How does a small protein get a grip on a surface made largely of loops, where exposed backbone and charged side chains alternate with nonpolar patches? That is the problem at this site on cysteine dioxygenase type I from Rikenellaceae, and the binder is a 69-residue miniprotein. Every structure and outcome here comes from computation, with no affinity measured.

Target sequence: MQAIKTPVLADSYPLQPRITEGYEPFFTGLLGFCADATIDEALAARIKTYVQGWLATHPLDAFDRFSDESYLRTYLGRCPRTHWEAIVMSWKAGNRTSIHAHPQFAGYYFADGEFQVEIFEQAGPTALKLANVVRVNGQEGFAAIGHPGRFDNHIHRITCLSATAHSLHVYSDDALRGMTFVRNDSE

Starting binder: MERLRVKYDDEEYIVEKEKNYIRVYKGDDDLGIYKKMVNGKIEAVPANGLTKKEAKEIIEKILRANGLI

The predicted pose of the binder on its target:
Amino acid sequence: MQAIKTPVLADSYPLQPRITEGYEPFFTGLLGFCADATIDEALAARIKTYVQGWLATHPLDAFDRFSDESYLRTYLGRCPRTHWEAIVMSWKAGNRTSIHAHPQFAGYYFADGEFQVEIFEQAGPTALKLANVVRVNGQEGFAAIGHPGRFDNHIHRITCLSATAHSLHVYSDDALRGMTFVRNDSE
Amino acid sequence: MERLRVKYDDEEYIVEKEKNYIRVYKGDDDLGIYKKMVNGKIEAVPANGLTKKEAKEIIEKILRANGLI
Repeated sequence: MQAIKTPVLADSYPLQPRITEGYEPFFTGLLGFCADATIDEALAARIKTYVQGWLATHPLDAFDRFSDESYLRTYLGRCPRTHWEAIVMSWKAGNRTSIHAHPQFAGYYFADGEFQVEIFEQAGPTALKLANVVRVNGQEGFAAIGHPGRFDNHIHRITCLSATAHSLHVYSDDALRGMTFVRNDSE
Repeated sequence: MERLRVKYDDEEYIVEKEKNYIRVYKGDDDLGIYKKMVNGKIEAVPANGLTKKEAKEIIEKILRANGLI
């Protein structure tokens, strides 16, 4: 099989993930105040209020599809112009992320369940230091603001402790581009 | 950035190739990203609905069949 190389228009390329039915108003509302805003603590507070307000009336049971192998991601939306995105993650006990970093804004809004979050600091070019471990219950939300244009901000690993769980994540750019680290205890 | 239309197993995929990562799509479905970790090892990270194993298997097969890895 040979590669077929075809010119494509950058802005017409189908790069959008599937948007979950019923969540177009959520993502449009989010973009309405995030898309061109300064990324600062005031915006972080506004996003938290917006997301938690939505979750108070929209439980995530539509995302009750789980895997023993890993958490599952479901995109609520992605903006091709600004790269803002919102994602629901569905977890079973023991599901665990890599140790990874993020774009400038990363918001985590835990809808239900219980999680452990390990927070790391870089101790060298390839070395990490475990800086903190926190236990997070549902209905809690956190955000971190890092450096613009970089994907090495806020290094963490999240583990689901409850039988099932859901979290909603808001990022200012493509979170899959976040740097991924490996430690002896996490390989 | 380079965007390519490729085939694997009679299906058509779109590959977005950058310096440090490759993203793979099937139509509107975001399959995930293929990238190098800090330690040099390769990982595939799933998007929409795939497990890590599923993403790794399909993305590597697509990319390898088309000479992209």

Each variant is made from the baseline, meaning the best design so far. Changes are always in the binder, and I label target residues as such.

The thing to know about I14->R with N39->G is that it weakens the predicted interaction. In strand 2, I14 rests against target Y13, whereas arginine finds no stable partner. Loop residue 39 leaves target V182 and only grazes target T126. The binder also shifts, so neither change can be blamed alone.

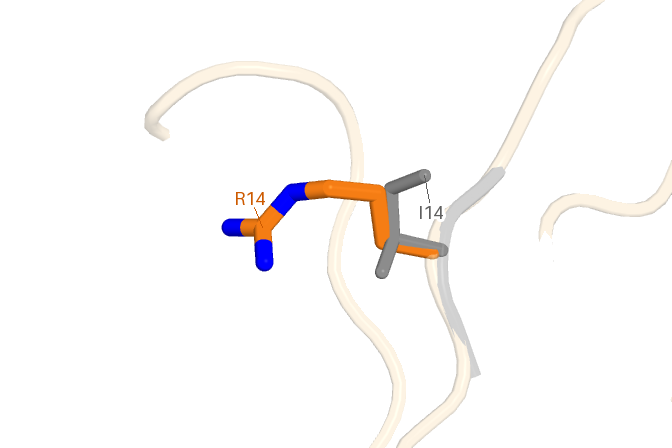
I14->R, with the old binder laid onto the new pose and no target residue near enough to draw; close-ups show old side chains in gray, new ones in orange and target residues in blue. These views use one predicted model apiece and draw its polar contacts as dashes; only those that persist from model to model count as bonds in the text.

Assessed for binding, the T51->N variant is predicted to hold about as strongly as the baseline. This loop residue trades a hydrogen bond to target E69 for one to target S67, while still touching the glutamate. It looks like an even exchange, and it is not kept.

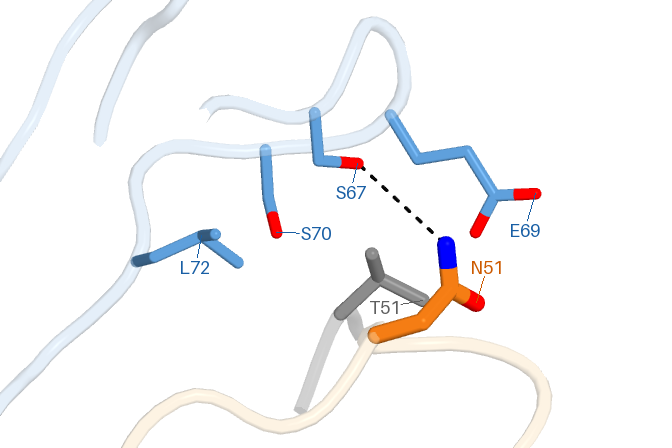
T51->N beside target S67, E69, S70 and L72.

The M37->A variant's predicted affinity decreases. From strand 4, methionine lies across target T180 and V182, but alanine reaches only the threonine. The long, flexible side chain probably supplies nonpolar contact that a methyl group cannot.

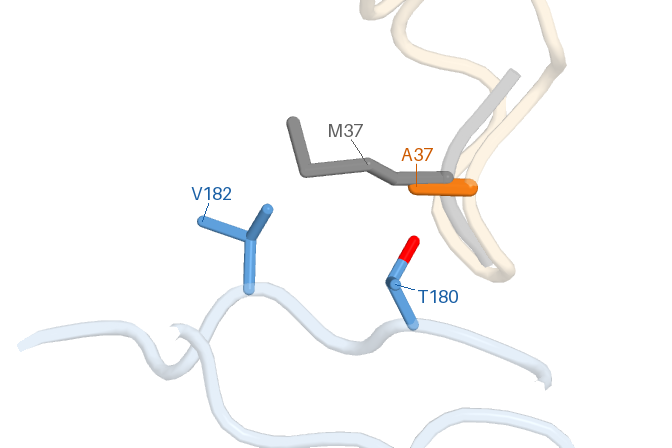
M37->A beside target T180 and V182.

In the event of R5->G with A47->Y, affinity is expected to fall sharply. In the baseline, R5 in strand 1 leans on target T6, and loop residue A47 skims target R73, Y75 and L176. The variant cannot be placed reliably, leaving no new contacts to interpret. Glycine may loosen the strand, or tyrosine may crowd the interface.

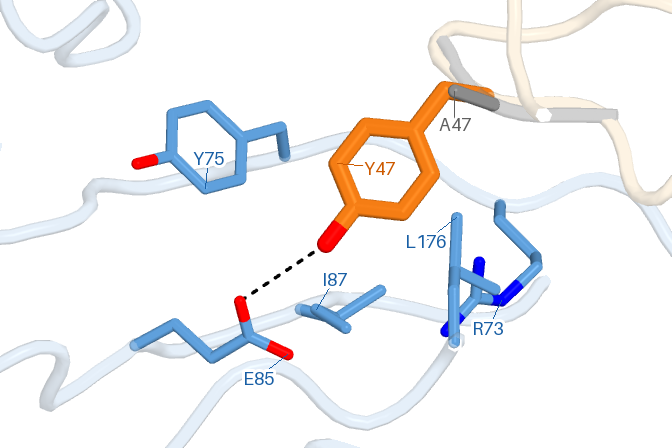
A47->Y among target R73, Y75, E85, I87 and L176.

What to know about I14->W with E43->Q is that the modelled interaction weakens. Tryptophan keeps target Y13 and adds target V8, but glutamine in strand 5 gives up the hydrogen bond from E43 to target T180. A neutral amide is a weaker acceptor than a carboxylate, which may outweigh the added surface, though the two effects are not separated.

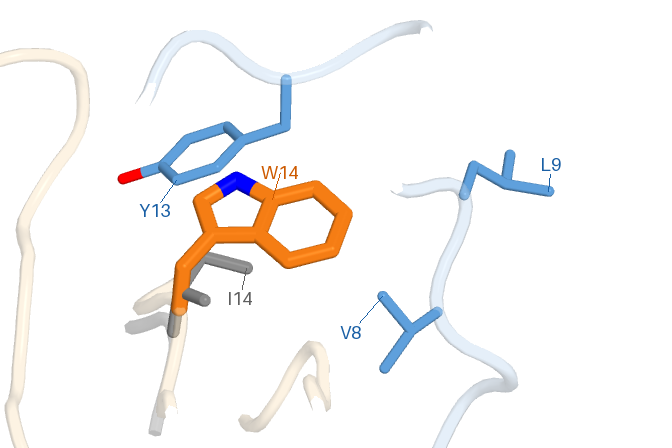
I14->W beside target V8, L9 and Y13.

As for binding, the variant with K7->I and I14->V is predicted to roughly match the baseline. Position 7 in strand 1 lets go of target I4, and position 14 lets go of target Y13. Those contacts appear dispensable, but the baseline stays as it is.

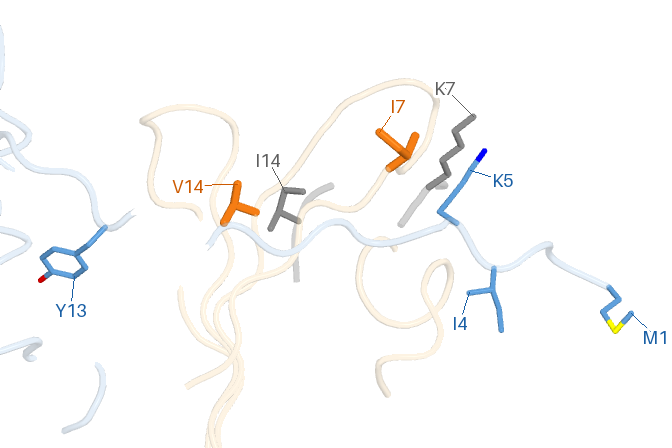
K7->I and I14->V with target M1, I4, K5 and Y13.

With V38->A and N48->E, predicted affinity increases. Both sit in loops. Alanine drops target T126 but stays against target M179 and F181 and keeps the backbone hydrogen bond to target T180. Glutamate retains the hydrogen bond to the backbone of target Y75 and adds contact with target T74, while the backbone of neighboring A47 now bonds to target R73. The loops may simply seat better, and both changes enter the baseline.

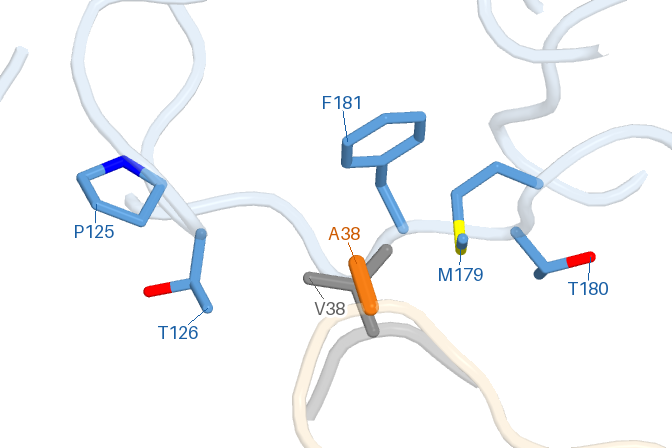
V38->A among target P125, T126, M179, T180 and F181.

Given I33->Y with K53->E, affinity is expected to drop a long way. I33 in strand 4 contacts target L176 and R177, and tyrosine keeps only the leucine. Helix residue 53 loses a marginal contact with target E69. Despite new salt bridges elsewhere, those from R23 to target D174 and D30 to target R78 break, as does the E43 hydrogen bond. The larger ring or the reversed charge could be responsible.

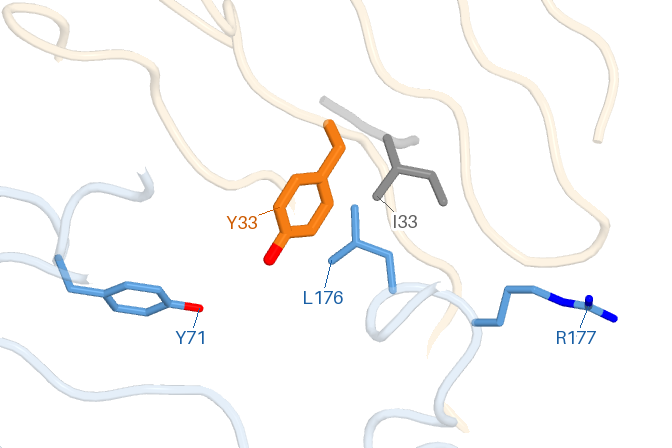
I33->Y beside target Y71, L176 and R177.

The point about A38->L with E48->A is that it greatly weakens the predicted interaction. In the baseline, these residues meet target M179 through F181 and target T74 and Y75, respectively, but the variant has no trustworthy binding geometry. Leucine might be too bulky to permit backbone pairing, while alanine cannot make a side-chain hydrogen bond.

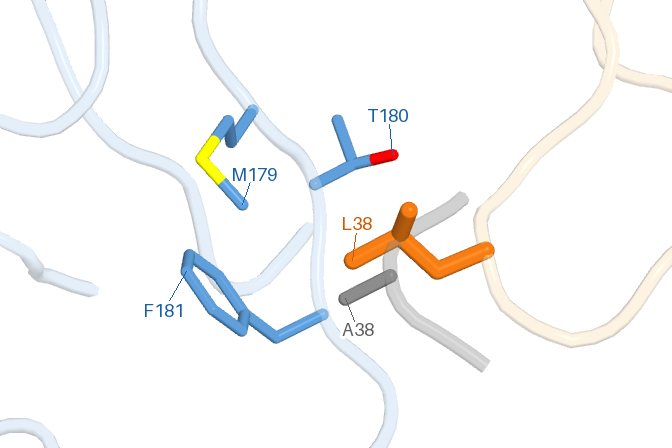
A38->L beside target M179, T180 and F181.

When binding is assessed for M37->N, the variant is predicted to hold less strongly than the baseline. Both side chains touch target T180, so the contacts do not explain the loss. Together with the alanine result, it suggests that methionine's length and nonpolar character matter.

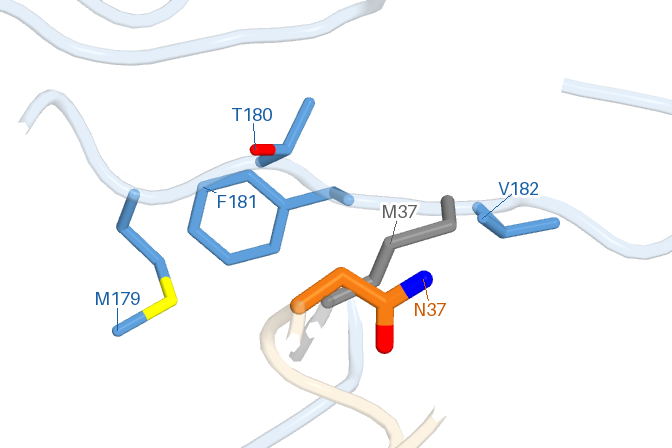
M37->N beside target M179, T180, F181 and V182.

Computed affinity for the variant with R23->H and A47->V decreases steeply. In strand 3, histidine touches target L176 in place of arginine's salt bridge to target D174. Residue 47 loses its backbone hydrogen bond to target R73 and merely brushes target S67. The binder moves, and D30 and E43 lose their partners too. Histidine's shorter reach and valine's branching are both plausible causes.

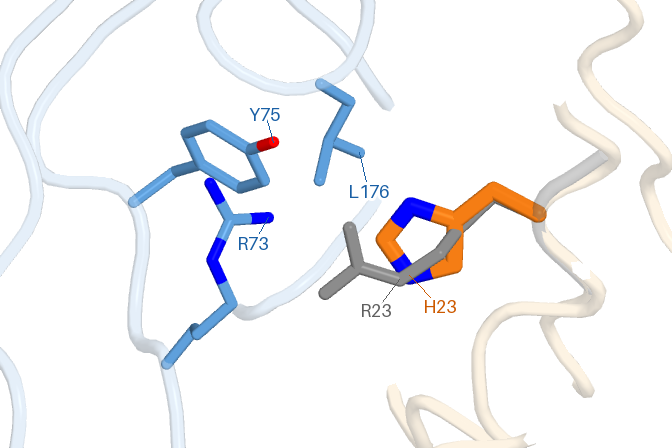
R23->H with target R73, Y75 and L176, the old binder laid onto the new pose.

With K26->G and E43->L, affinity is expected to decrease. Position 26 in strand 3 has no lasting target contact either way. Leucine still touches target T180 but cannot hydrogen-bond to it, echoing the glutamine variant, although glycine could also destabilize the sheet.

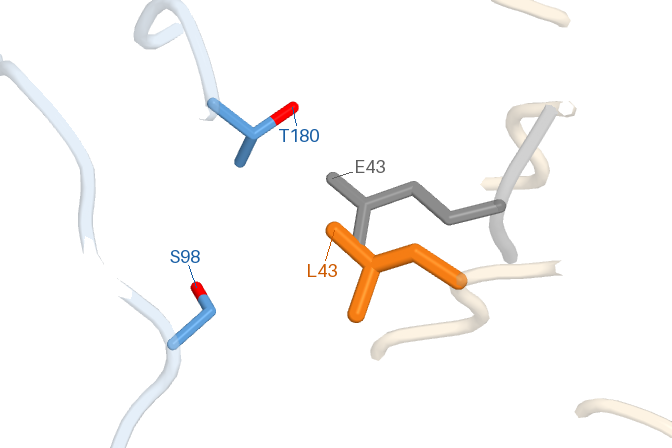
E43->L beside target S98 and T180.

The thing to know about G49->N with I62->V is that it strengthens the predicted interaction. Loop residue 49 keeps its backbone pairing with target R73. Where glycine bonds to target R65 through its backbone, asparagine offers a side chain that hydrogen-bonds to it and lies against it. Helix residue 62 makes no persistent target contact, so asparagine is the likelier contributor, though it is not isolated. Both changes carry forward.

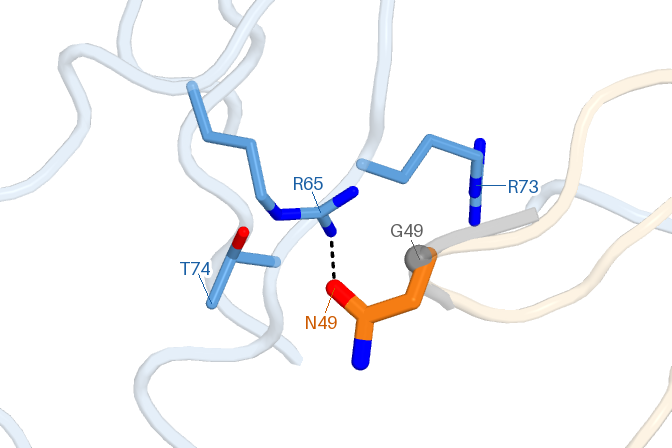
G49->N beside target R65, R73 and T74.

On binding, the variant with Y25->F and M37->T is predicted to fall short of the baseline. Without its hydroxyl, residue 25 in strand 3 loses contact with target Y13. Threonine still reaches target T180 and V182, but has less nonpolar surface than methionine. Either change could account for the loss.

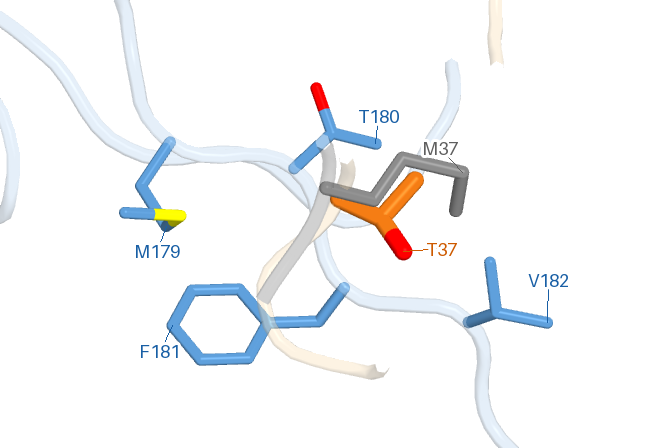
M37->T beside target M179, T180, F181 and V182.

The D30->L variant's modelled affinity decreases drastically. Aspartate in strand 4 forms a salt bridge with target R78, whereas leucine settles against target Y75 and L176. The binder shifts, pulling E43 off target T180 and V45 off target L176. The charge pair probably helps keep the sheet aligned.

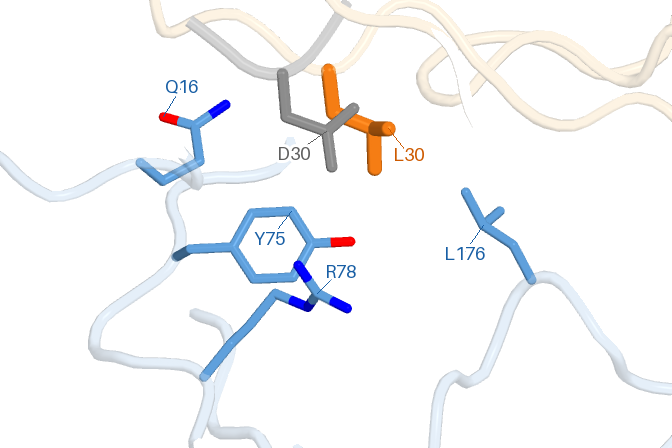
D30->L among target Q16, Y75, R78 and L176.

In the event of I42->P, affinity is expected to increase. Neither side chain at this strand 5 position steadily touches the target. Elsewhere, L4 picks up target K5, and N49 no longer lies against target R65. The contacts offer no clear explanation, though proline may restrain the backbone beside E43. The change is kept.

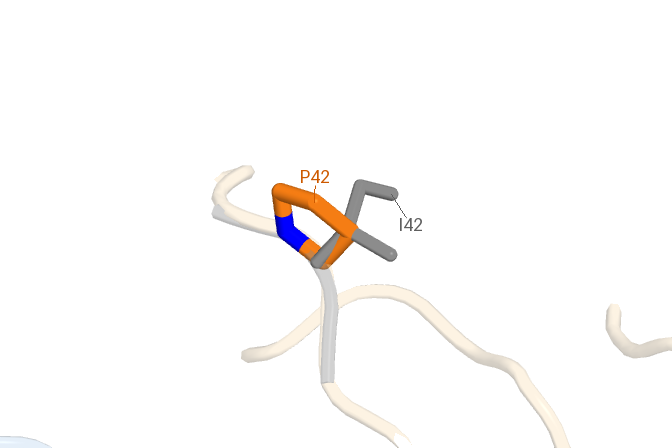
I42->P, with no target residue near enough to draw.

That variant is the best overall. It carries V38->A, I42->P, N48->E, G49->N and I62->V, and is predicted to bind far better than the start, with a confidently modelled interface.

Final binder: MERLRVKYDDEEYIVEKEKNYIRVYKGDDDLGIYKKMANGKPEAVPAENLTKKEAKEIIEKVLRANGLI

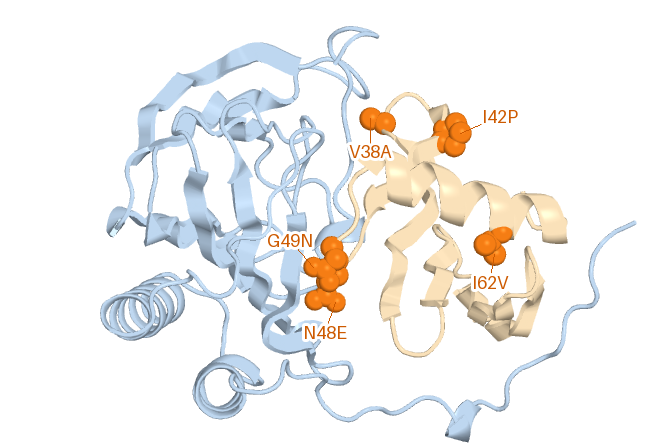
The final complex, with the target in pale blue, the binder in pale orange and side chains that differ from the start as orange spheres.

So what does this target want? The predictions favor backbone pairing from two binder loops, with residue 38 against target T180 and residue 49 against target R73. Around those bonds, they favor small side chains at 38 and 47, glutamate at 48 and asparagine at 49. Single changes give the clearest support to an acid at 30 facing target R78, a long nonpolar side chain at 37 over target T180 and V182, and proline at 42.

Paired changes suggest, less firmly, keeping R23 for target D174, Y25 for target Y13, I33 for target L176 and E43 for target T180. Position 51 tolerates asparagine, and 7 and 14 tolerate modest aliphatic residues. The predictions argue against adding bulk at 33, 38 or 47, putting glycine in the strands, or trading the interface's charged hydrogen-bonding groups for hydrophobic ones.